Biochemist: The target is a TonB C-terminal domain-containing protein from Bacteroidales, possibly just one domain of it.

Target sequence: MVVEVLNVVEDNVNLEQQDILSSEDNLKSAQNLTYAPPVAIEEEEESEQQIFTVVEKMPEFPGGQAALLKFLATSIKYPVIAQENGIQGRVTVSFVVNKDGSVVDAEVVRGVDPSLDKEALRVVGIMPKWSPGEQRGKPVRVKYTVPVTFRLQ

Starting minibinder, 66 residues: QEEDIEEFFREYEEAYEEFRRLLAELIRRGKPEEAEYFYYLLMNNGFMDLEYLKYLIKEMRRALRR

Predicted structure:
Amino acid sequence: MVVEVLNVVEDNVNLEQQDILSSEDNLKSAQNLTYAPPVAIEEEEESEQQIFTVVEKMPEFPGGQAALLKFLATSIKYPVIAQENGIQGRVTVSFVVNKDGSVVDAEVVRGVDPSLDKEALRVVGIMPKWSPGEQRGKPVRVKYTVPVTFRLQ
Amino acid sequence: QEEDIEEFFREYEEAYEEFRRLLAELIRRGKPEEAEYFYYLLMNNGFMDLEYLKYLIKEMRRALRR
Repeated sequence: MVVEVLNVVEDNVNLEQQDILSSEDNLKSAQNLTYAPPVAIEEEEESEQQIFTVVEKMPEFPGGQAALLKFLATSIKYPVIAQENGIQGRVTVSFVVNKDGSVVDAEVVRGVDPSLDKEALRVVGIMPKWSPGEQRGKPVRVKYTVPVTFRLQ
Repeated sequence: QEEDIEEFFREYEEAYEEFRRLLAELIRRGKPEEAEYFYYLLMNNGFMDLEYLKYLIKEMRRALRR
């Protein structure tokens, strides 16, 4: 009955990562829960976990591409600190559209400033469900990338 | 003007639908890496740029003829 430190863990990467974990400290049941590796991207790519990047039918925001553009433009709330400091730019966010259309795993791929990055993640996080991507006529998980532009005028 | 904005979205939507159709065709023709490249170009260089999207469509059609 030993509990380990949460390994931190976004490390998904592979089994050896787990292997080399040699915690002699052992039982600190007060430690954080061991954080599971991030989504274990790796191995379990059977059909449930496989994530595509481009497929025969790409995911589609409700109402199409024009609706997506309008959603981004109307949902962004320019952070006051960024506005006061004249910080602008384009934050690139990726996320996964699941087989049921839900949006998960948003992350900033190319950031500009922590305040803008956080706002971009918030906006992606409030998206409605999309029409899922399809490959060979079957819904699949697709990683989608969207630039979120912050311009002051 | 409002008509110009509506016309832009209409044209953009039409072009984007063609872009999607060409991506699907590239994939069906066994060229998923080219489809991925065109998607990357649009999202990183030409998002909301109708003229660039039209340029990509032209290039994709050329790739399908090879």

Where is the site?

Structural biologist: It spans a target helix carrying Q65, A66, L69 and K70, a loop from T53 to E60, and strands bearing R90, R110 and Y144 to P147. All structures and binding outcomes here are computational estimates, and none has been measured.

Biochemist: What does the binder change I27->V do?

Structural biologist: I27, in helix 1, rests against target V54, V55 and E56. The design ranks about level with the start, which remains the running best. Valine keeps V55 and E56, so reaching V54 from here seems dispensable.

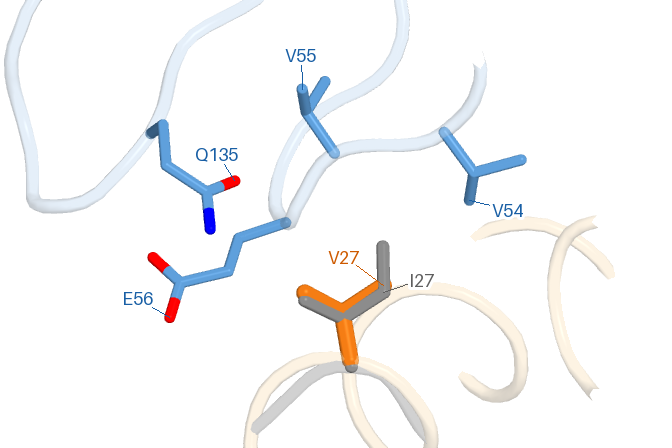
I27->V beside target V54, V55 and E56, with the old side chain gray, the new one orange and target residues blue. In every panel, a dashed line is a polar contact in that particular model; the text follows the consensus of the predictions, so the two can differ.

Biochemist: And F9->Y?

Structural biologist: F9, in helix 1, meets target A66 and L69. This design ranks higher and becomes the running best. Tyrosine keeps both contacts and adds target K70, while binder F47 gains target L72 and binder R28 leaves target E56. The longer aromatic side chain probably covers the target helix more fully.

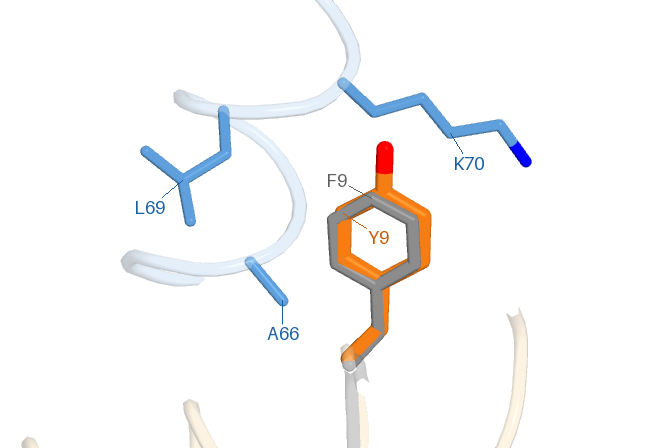
F9->Y with target A66, L69 and K70.

Biochemist: What about Y16->F?

Structural biologist: Y16, further along helix 1, lies against target Q65. The ranking hardly moves, so tyrosine stays. Phenylalanine makes the same contact, suggesting that the hydroxyl adds little.

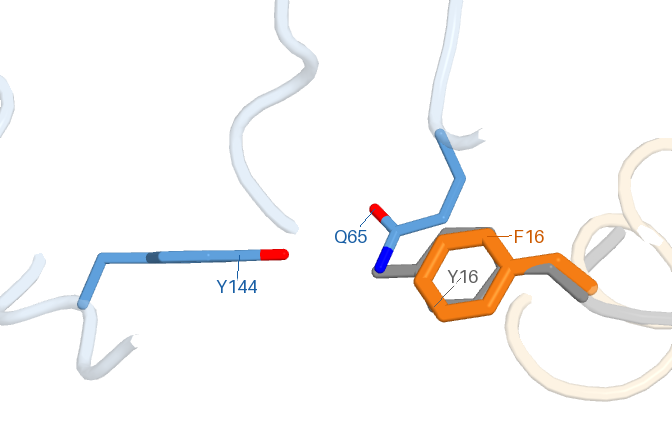
Y16->F near target Q65 and Y144.

Biochemist: How does R20->M + I27->L + A35->S + F47->M fare?

Structural biologist: R20 forms a salt bridge with target E60, I27 covers target V54 to E56, and A35 in helix 2 grazes V54. F47, in a binder loop, contacts target L69, L72 and P147. The design ranks lower than the running best and is dropped. It has no reliable placement on the target. Losing the salt bridge or the ring could matter, but the changes cannot be separated.

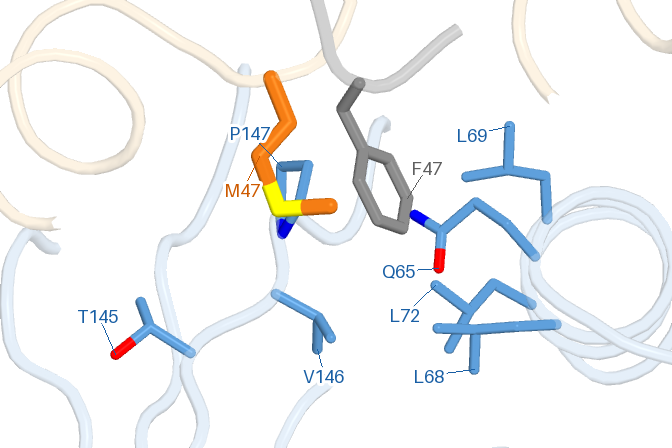
F47->M among target L68, L69, L72, V146 and P147.

Biochemist: What happens with N44->E?

Structural biologist: N44, in helix 2, makes a backbone hydrogen bond with target R90. Glutamate ranks higher and is carried forward. It retains that bond and adds salt bridges to target R90 and R110, so matching this positive patch with a negative charge is the likely benefit.

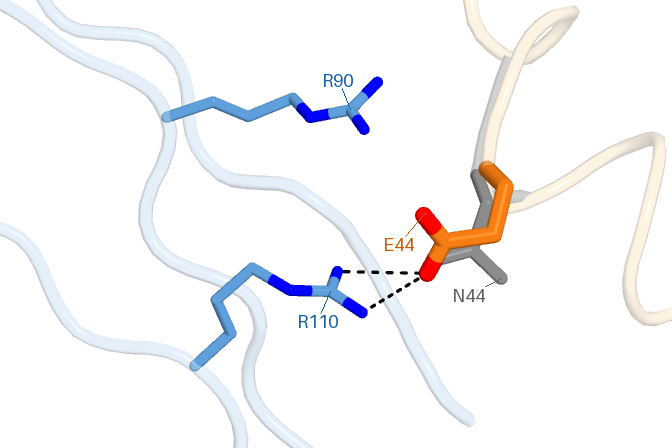
N44->E beside target R90 and R110.

Biochemist: And I27->V on this background?

Structural biologist: I27 still touches target V54, V55 and E56. The rank is about the same, and isoleucine stays. The binder shifts, and both V27 and Y39 are left without their contact to target V54, apparently at little cost.

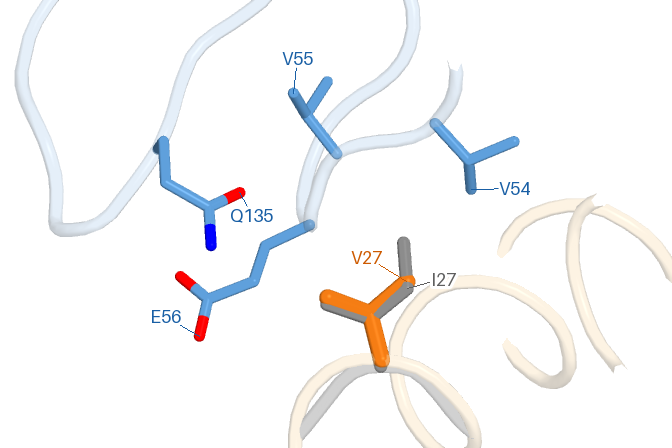
I27->V with target V54, V55, E56 and Q135.

Biochemist: What of L23->K + R28->K + E44->F + F47->G?

Structural biologist: In helix 1, L23 touches target V54 and R28 is back against target E56. E44 pairs with the two target arginines, and F47 nestles among target L68, L69, L72, V146 and P147. This ranks far lower and is discarded. No dependable arrangement emerges. Removing both the acid and the ring at 47 plausibly hurts, though no single change can be blamed.

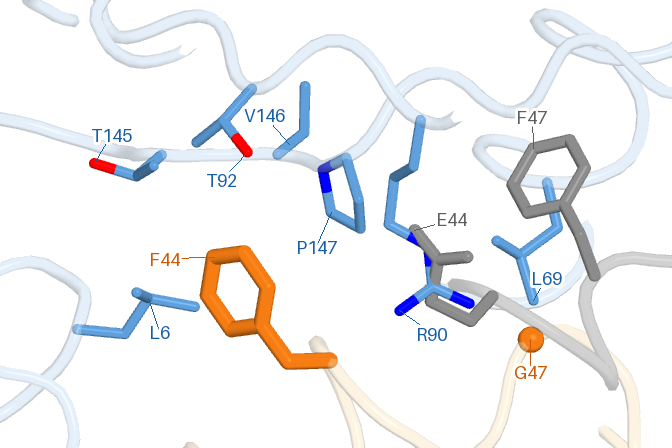
F47->G + E44->F near target L69, R90, V146 and P147.

Biochemist: How about Y12->H + E36->F + Y39->K + F47->Y?

Structural biologist: Y12, in helix 1, contacts target Q65 and L69. In helix 2, E36 and Y39 touch target V54, with Y39 also meeting target M58 and hydrogen bonding to the target's T145 backbone. F47 occupies its hydrophobic patch. The design ranks far lower and is set aside. Its position is uncertain, but putting more polar groups against nonpolar surfaces may contribute.

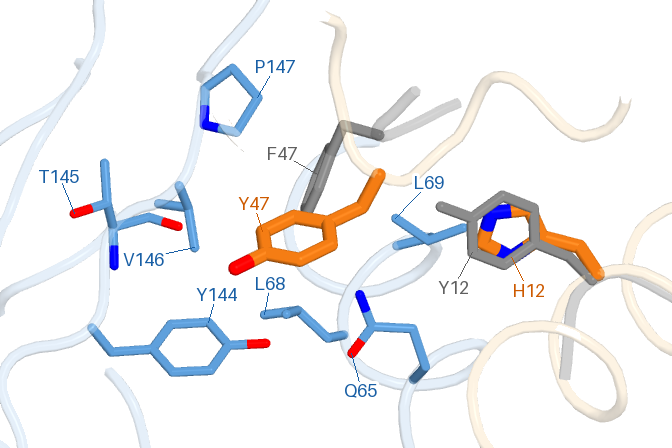
F47->Y + Y12->H with target Q65, L68, L69 and P147.

Biochemist: And R20->Y alone?

Structural biologist: R20 reaches from helix 1 to pair with target E60. Tyrosine ranks far lower, so arginine stays. The new contacts cannot be trusted, but this single change shows that the position matters. A rigid, neutral ring presumably cannot replace a flexible, positive side chain beside that acid.

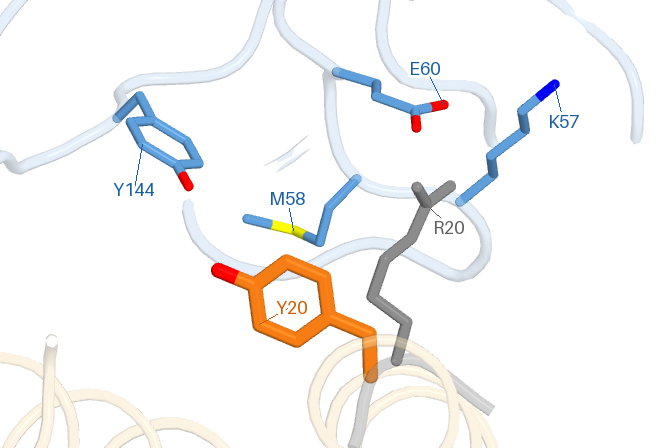
R20->Y near target K57, M58, E60 and Y144.

Biochemist: What does Y9->S do?

Structural biologist: Y9 lies across target A66, L69 and K70. The design ranks far lower, and tyrosine is retained. Serine reaches only A66, and the binder shifts, separating its Y12 from target L69 and its M43 from target Y144. The ring seems to help seat the wider interface.

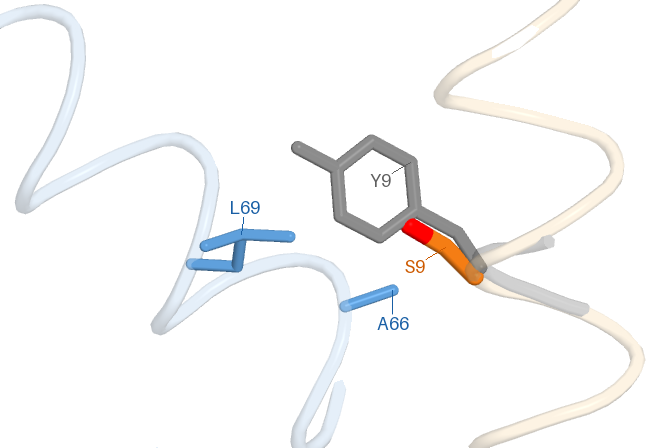
Y9->S beside target A66 and L69.

Biochemist: And Y16->R + L23->F + M43->L + M48->L?

Structural biologist: Y16 touches target Q65 and now hydrogen bonds to target Y144, which M43 in helix 2 also contacts. L23 meets target V54, and the loop residue M48 meets target L69. Ranking far lower, this combination is dropped. Without a credible model of the complex, the contacts cannot tell us why.

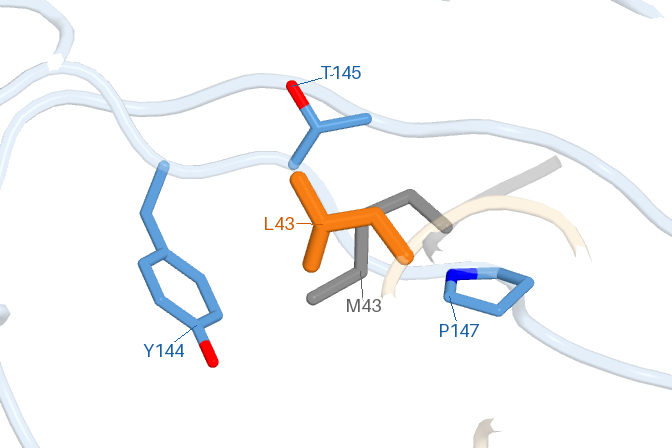
M43->L with target Y144, T145 and P147.

Biochemist: What about E6->I + Y12->R + E13->R + R28->K?

Structural biologist: All are in helix 1. E6 pairs with target K70, Y12 contacts target Q65 and L69, and R28 touches target E56. E13 sits against target G64 and hydrogen bonds to the backbone of Q65 and A66, despite the like charge of target E60 nearby. The design ranks far lower and is not kept. Its placement is unresolved. An acid suits the exposed backbone amides at the start of a helix, so reversing the charge at 13 is one possible cause among several.

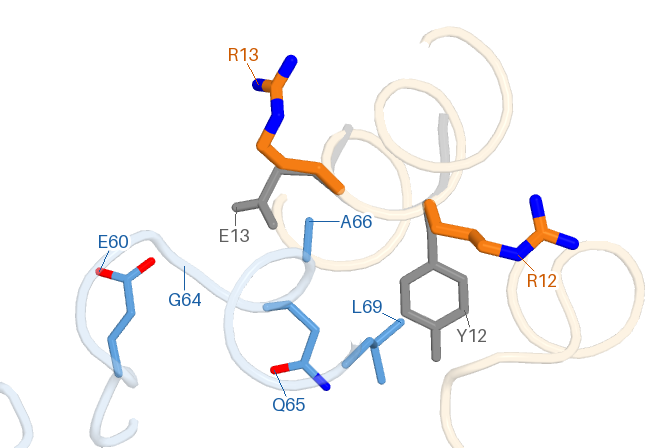
E13->R + Y12->R near target E60, G64, Q65, A66 and L69.

Biochemist: How does M43->V fare?

Structural biologist: M43 leans on target Y144. Valine ranks higher, giving a new running best. It contacts target T145 and P147 instead, and its compact, branched shape may fit this strand better than flexible methionine.

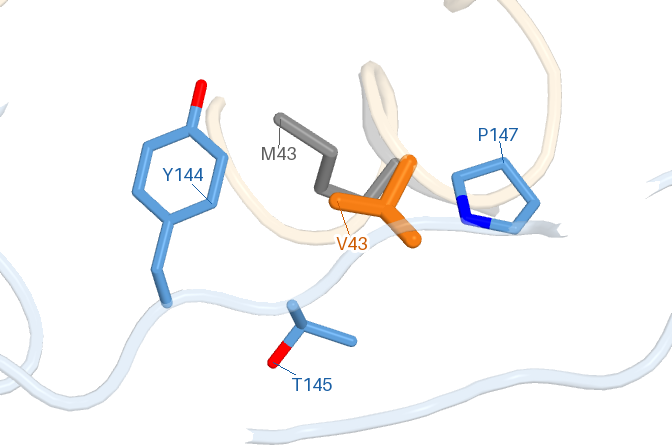
M43->V beside target Y144, T145 and P147.

Biochemist: And P32->I?

Structural biologist: P32, in helix 2, has no consistent partner on the target. The two designs rank about equally, so proline stays. Isoleucine only brushes target V54. Binder E13 gains contact with target A66, while L23 loses target V54 and F47 loses target L68. Position 32 looks peripheral.

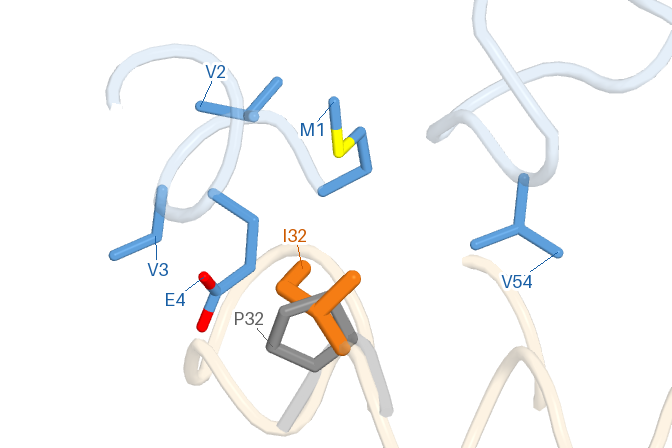
P32->I with target M1 to E4 and V54.

Biochemist: What happens with F47->L?

Structural biologist: F47 spans L68, L69 and L72 on the target helix and V146 and P147 on the target strand. Leucine ranks far lower and is rejected. It keeps only the strand contacts, and as the binder shifts, R28 leaves target E56 and V43 leaves target P147. Being hydrophobic is apparently insufficient without the ring's reach.

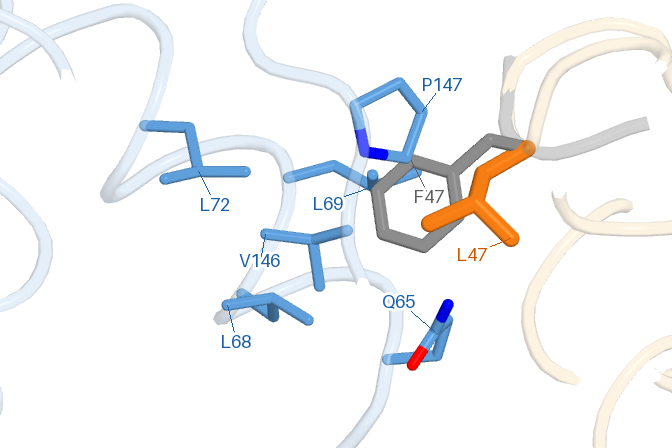
F47->L among target L68, L69, L72, V146 and P147.

Biochemist: What of I27->V + E36->I + L42->F + M48->G?

Structural biologist: I27 covers target V54 to E56, and E36 touches V54 and hydrogen bonds to target T53. L42, in helix 2, has no lasting contact, and M48 meets target L69. The design ranks higher, and all four changes join the running best. V27 keeps its partners, I36 lies against target T53 and V54, and F42 and G48 merely skim target Q65 and L69, respectively. Binder A35 gains target V54 and Y40 gains target T53, though V43 loses target P147. A more nonpolar fit around T53 and V54 may help, but no change earns individual credit.

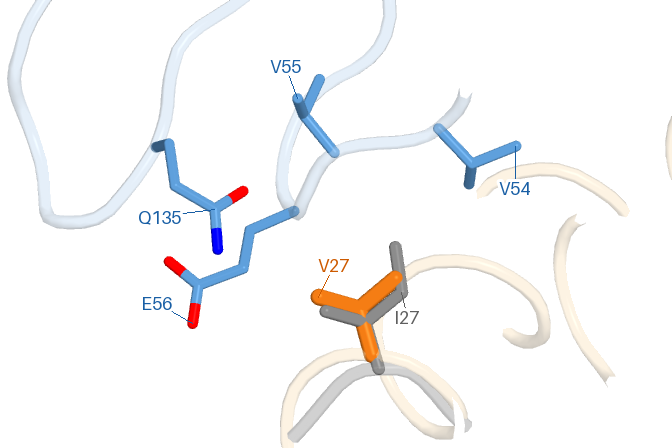
I27->V near target V54, V55, E56 and Q135.

Biochemist: And Y16->H?

Structural biologist: Y16 rests on target Q65 and hydrogen bonds to target Y144. The rank is essentially unchanged, so tyrosine remains. Histidine stays against Q65 and moves its hydrogen bond there, perhaps an even trade.

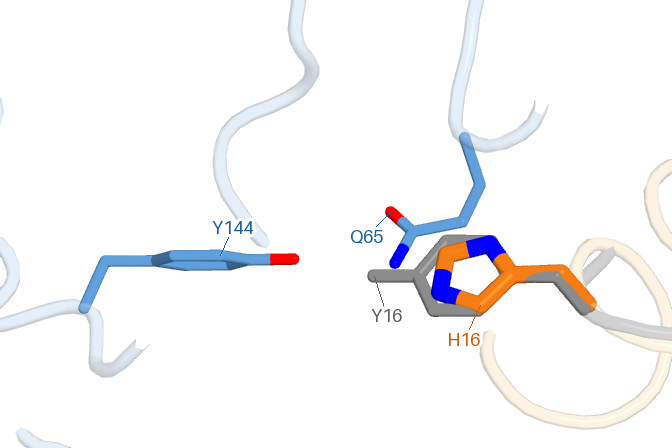
Y16->H beside target Q65 and Y144.

Biochemist: How about Q1->S + A24->G?

Structural biologist: Q1, at the binder's tip, makes no persistent contact, while A24 in helix 1 touches target E56. This pair ranks higher and is carried forward. S1 also lacks a partner, and G24 only grazes target V55 and E56. Removing a methyl group might give that loop room, but the contacts do not explain the gain or show which change supplies it.

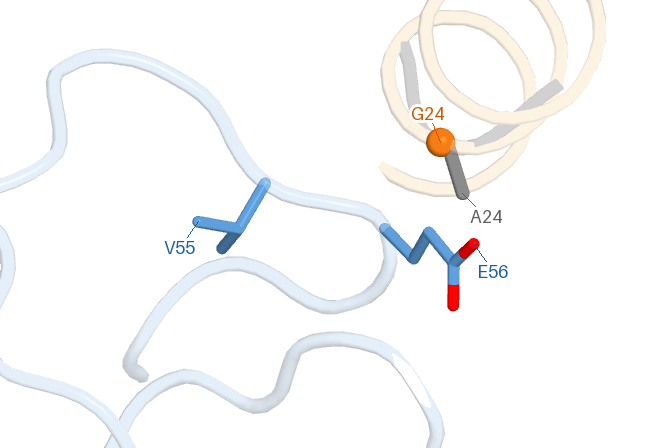
A24->G with target V55 and E56.

Biochemist: What does Y16->H do on this background?

Structural biologist: Y16 still contacts target Q65 and bonds to target Y144. The design ranks about level with the running best, which stands. The binder shifts, and histidine again touches and hydrogen bonds to Q65, suggesting that the Y144 bond is replaceable.

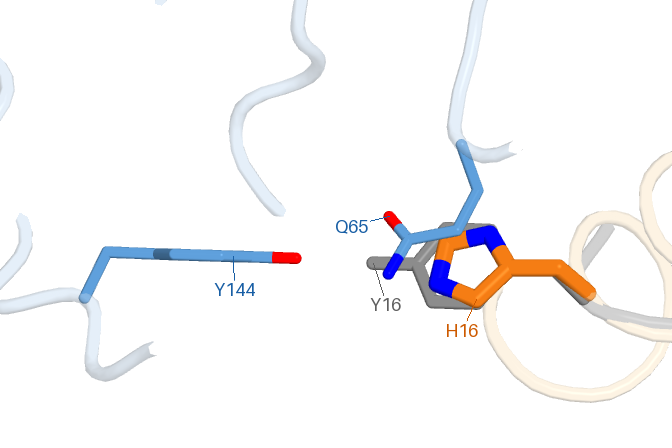
Y16->H near target Q65 and Y144.

Biochemist: Which design is best overall?

Structural biologist: The one carrying Q1->S + F9->Y + A24->G + I27->V + E36->I + L42->F + M43->V + N44->E + M48->G. It ranks far higher than the start, and its interface is predicted with confidence.

Its sequence: SEEDIEEFYREYEEAYEEFRRLLGELVRRGKPEEAIYFYYLFVENGFGDLEYLKYLIKEMRRALRR

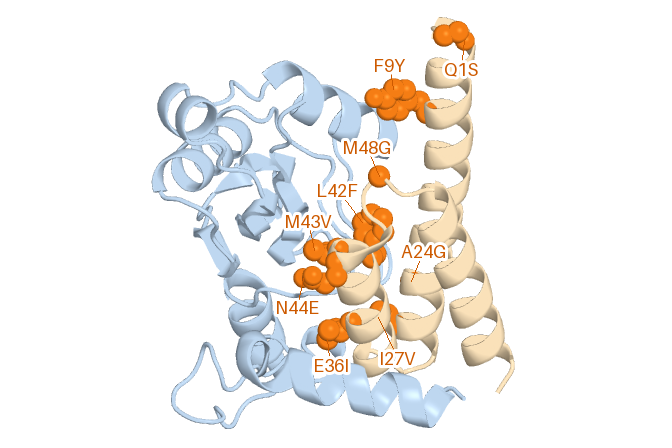
The whole final complex, with the target pale blue, the binder pale orange and side chains that differ from the start as orange spheres.

Biochemist: So what does this target want from a binder?

Structural biologist: The predictions favor aromatic rings against the target helix: tyrosine at binder position 9, and phenylalanine at 47 to bridge helix and strand. They also favor matched charges, with binder E44 facing target R90 and R110, and binder R20 beside target E60. In the final model, R20 lies against E60 and bonds to the target's M58 backbone without the salt bridge, so its shape and hydrogen bonding may matter too. Compact valine is favored at 43.

Binder Y12, E13 and Y39 supply packing and backbone hydrogen bonds, while I36 and G24 sit along the target loop, although the evidence for all five comes from combined changes. There is latitude at 16 for tyrosine, phenylalanine or histidine, at 27 for isoleucine or valine, and at 32 for proline or isoleucine. The predictions argue against trading the ring at 9 for serine, the ring at 47 for leucine, or the arginine at 20 for tyrosine, and, less certainly, against removing the acids at 13 and 44.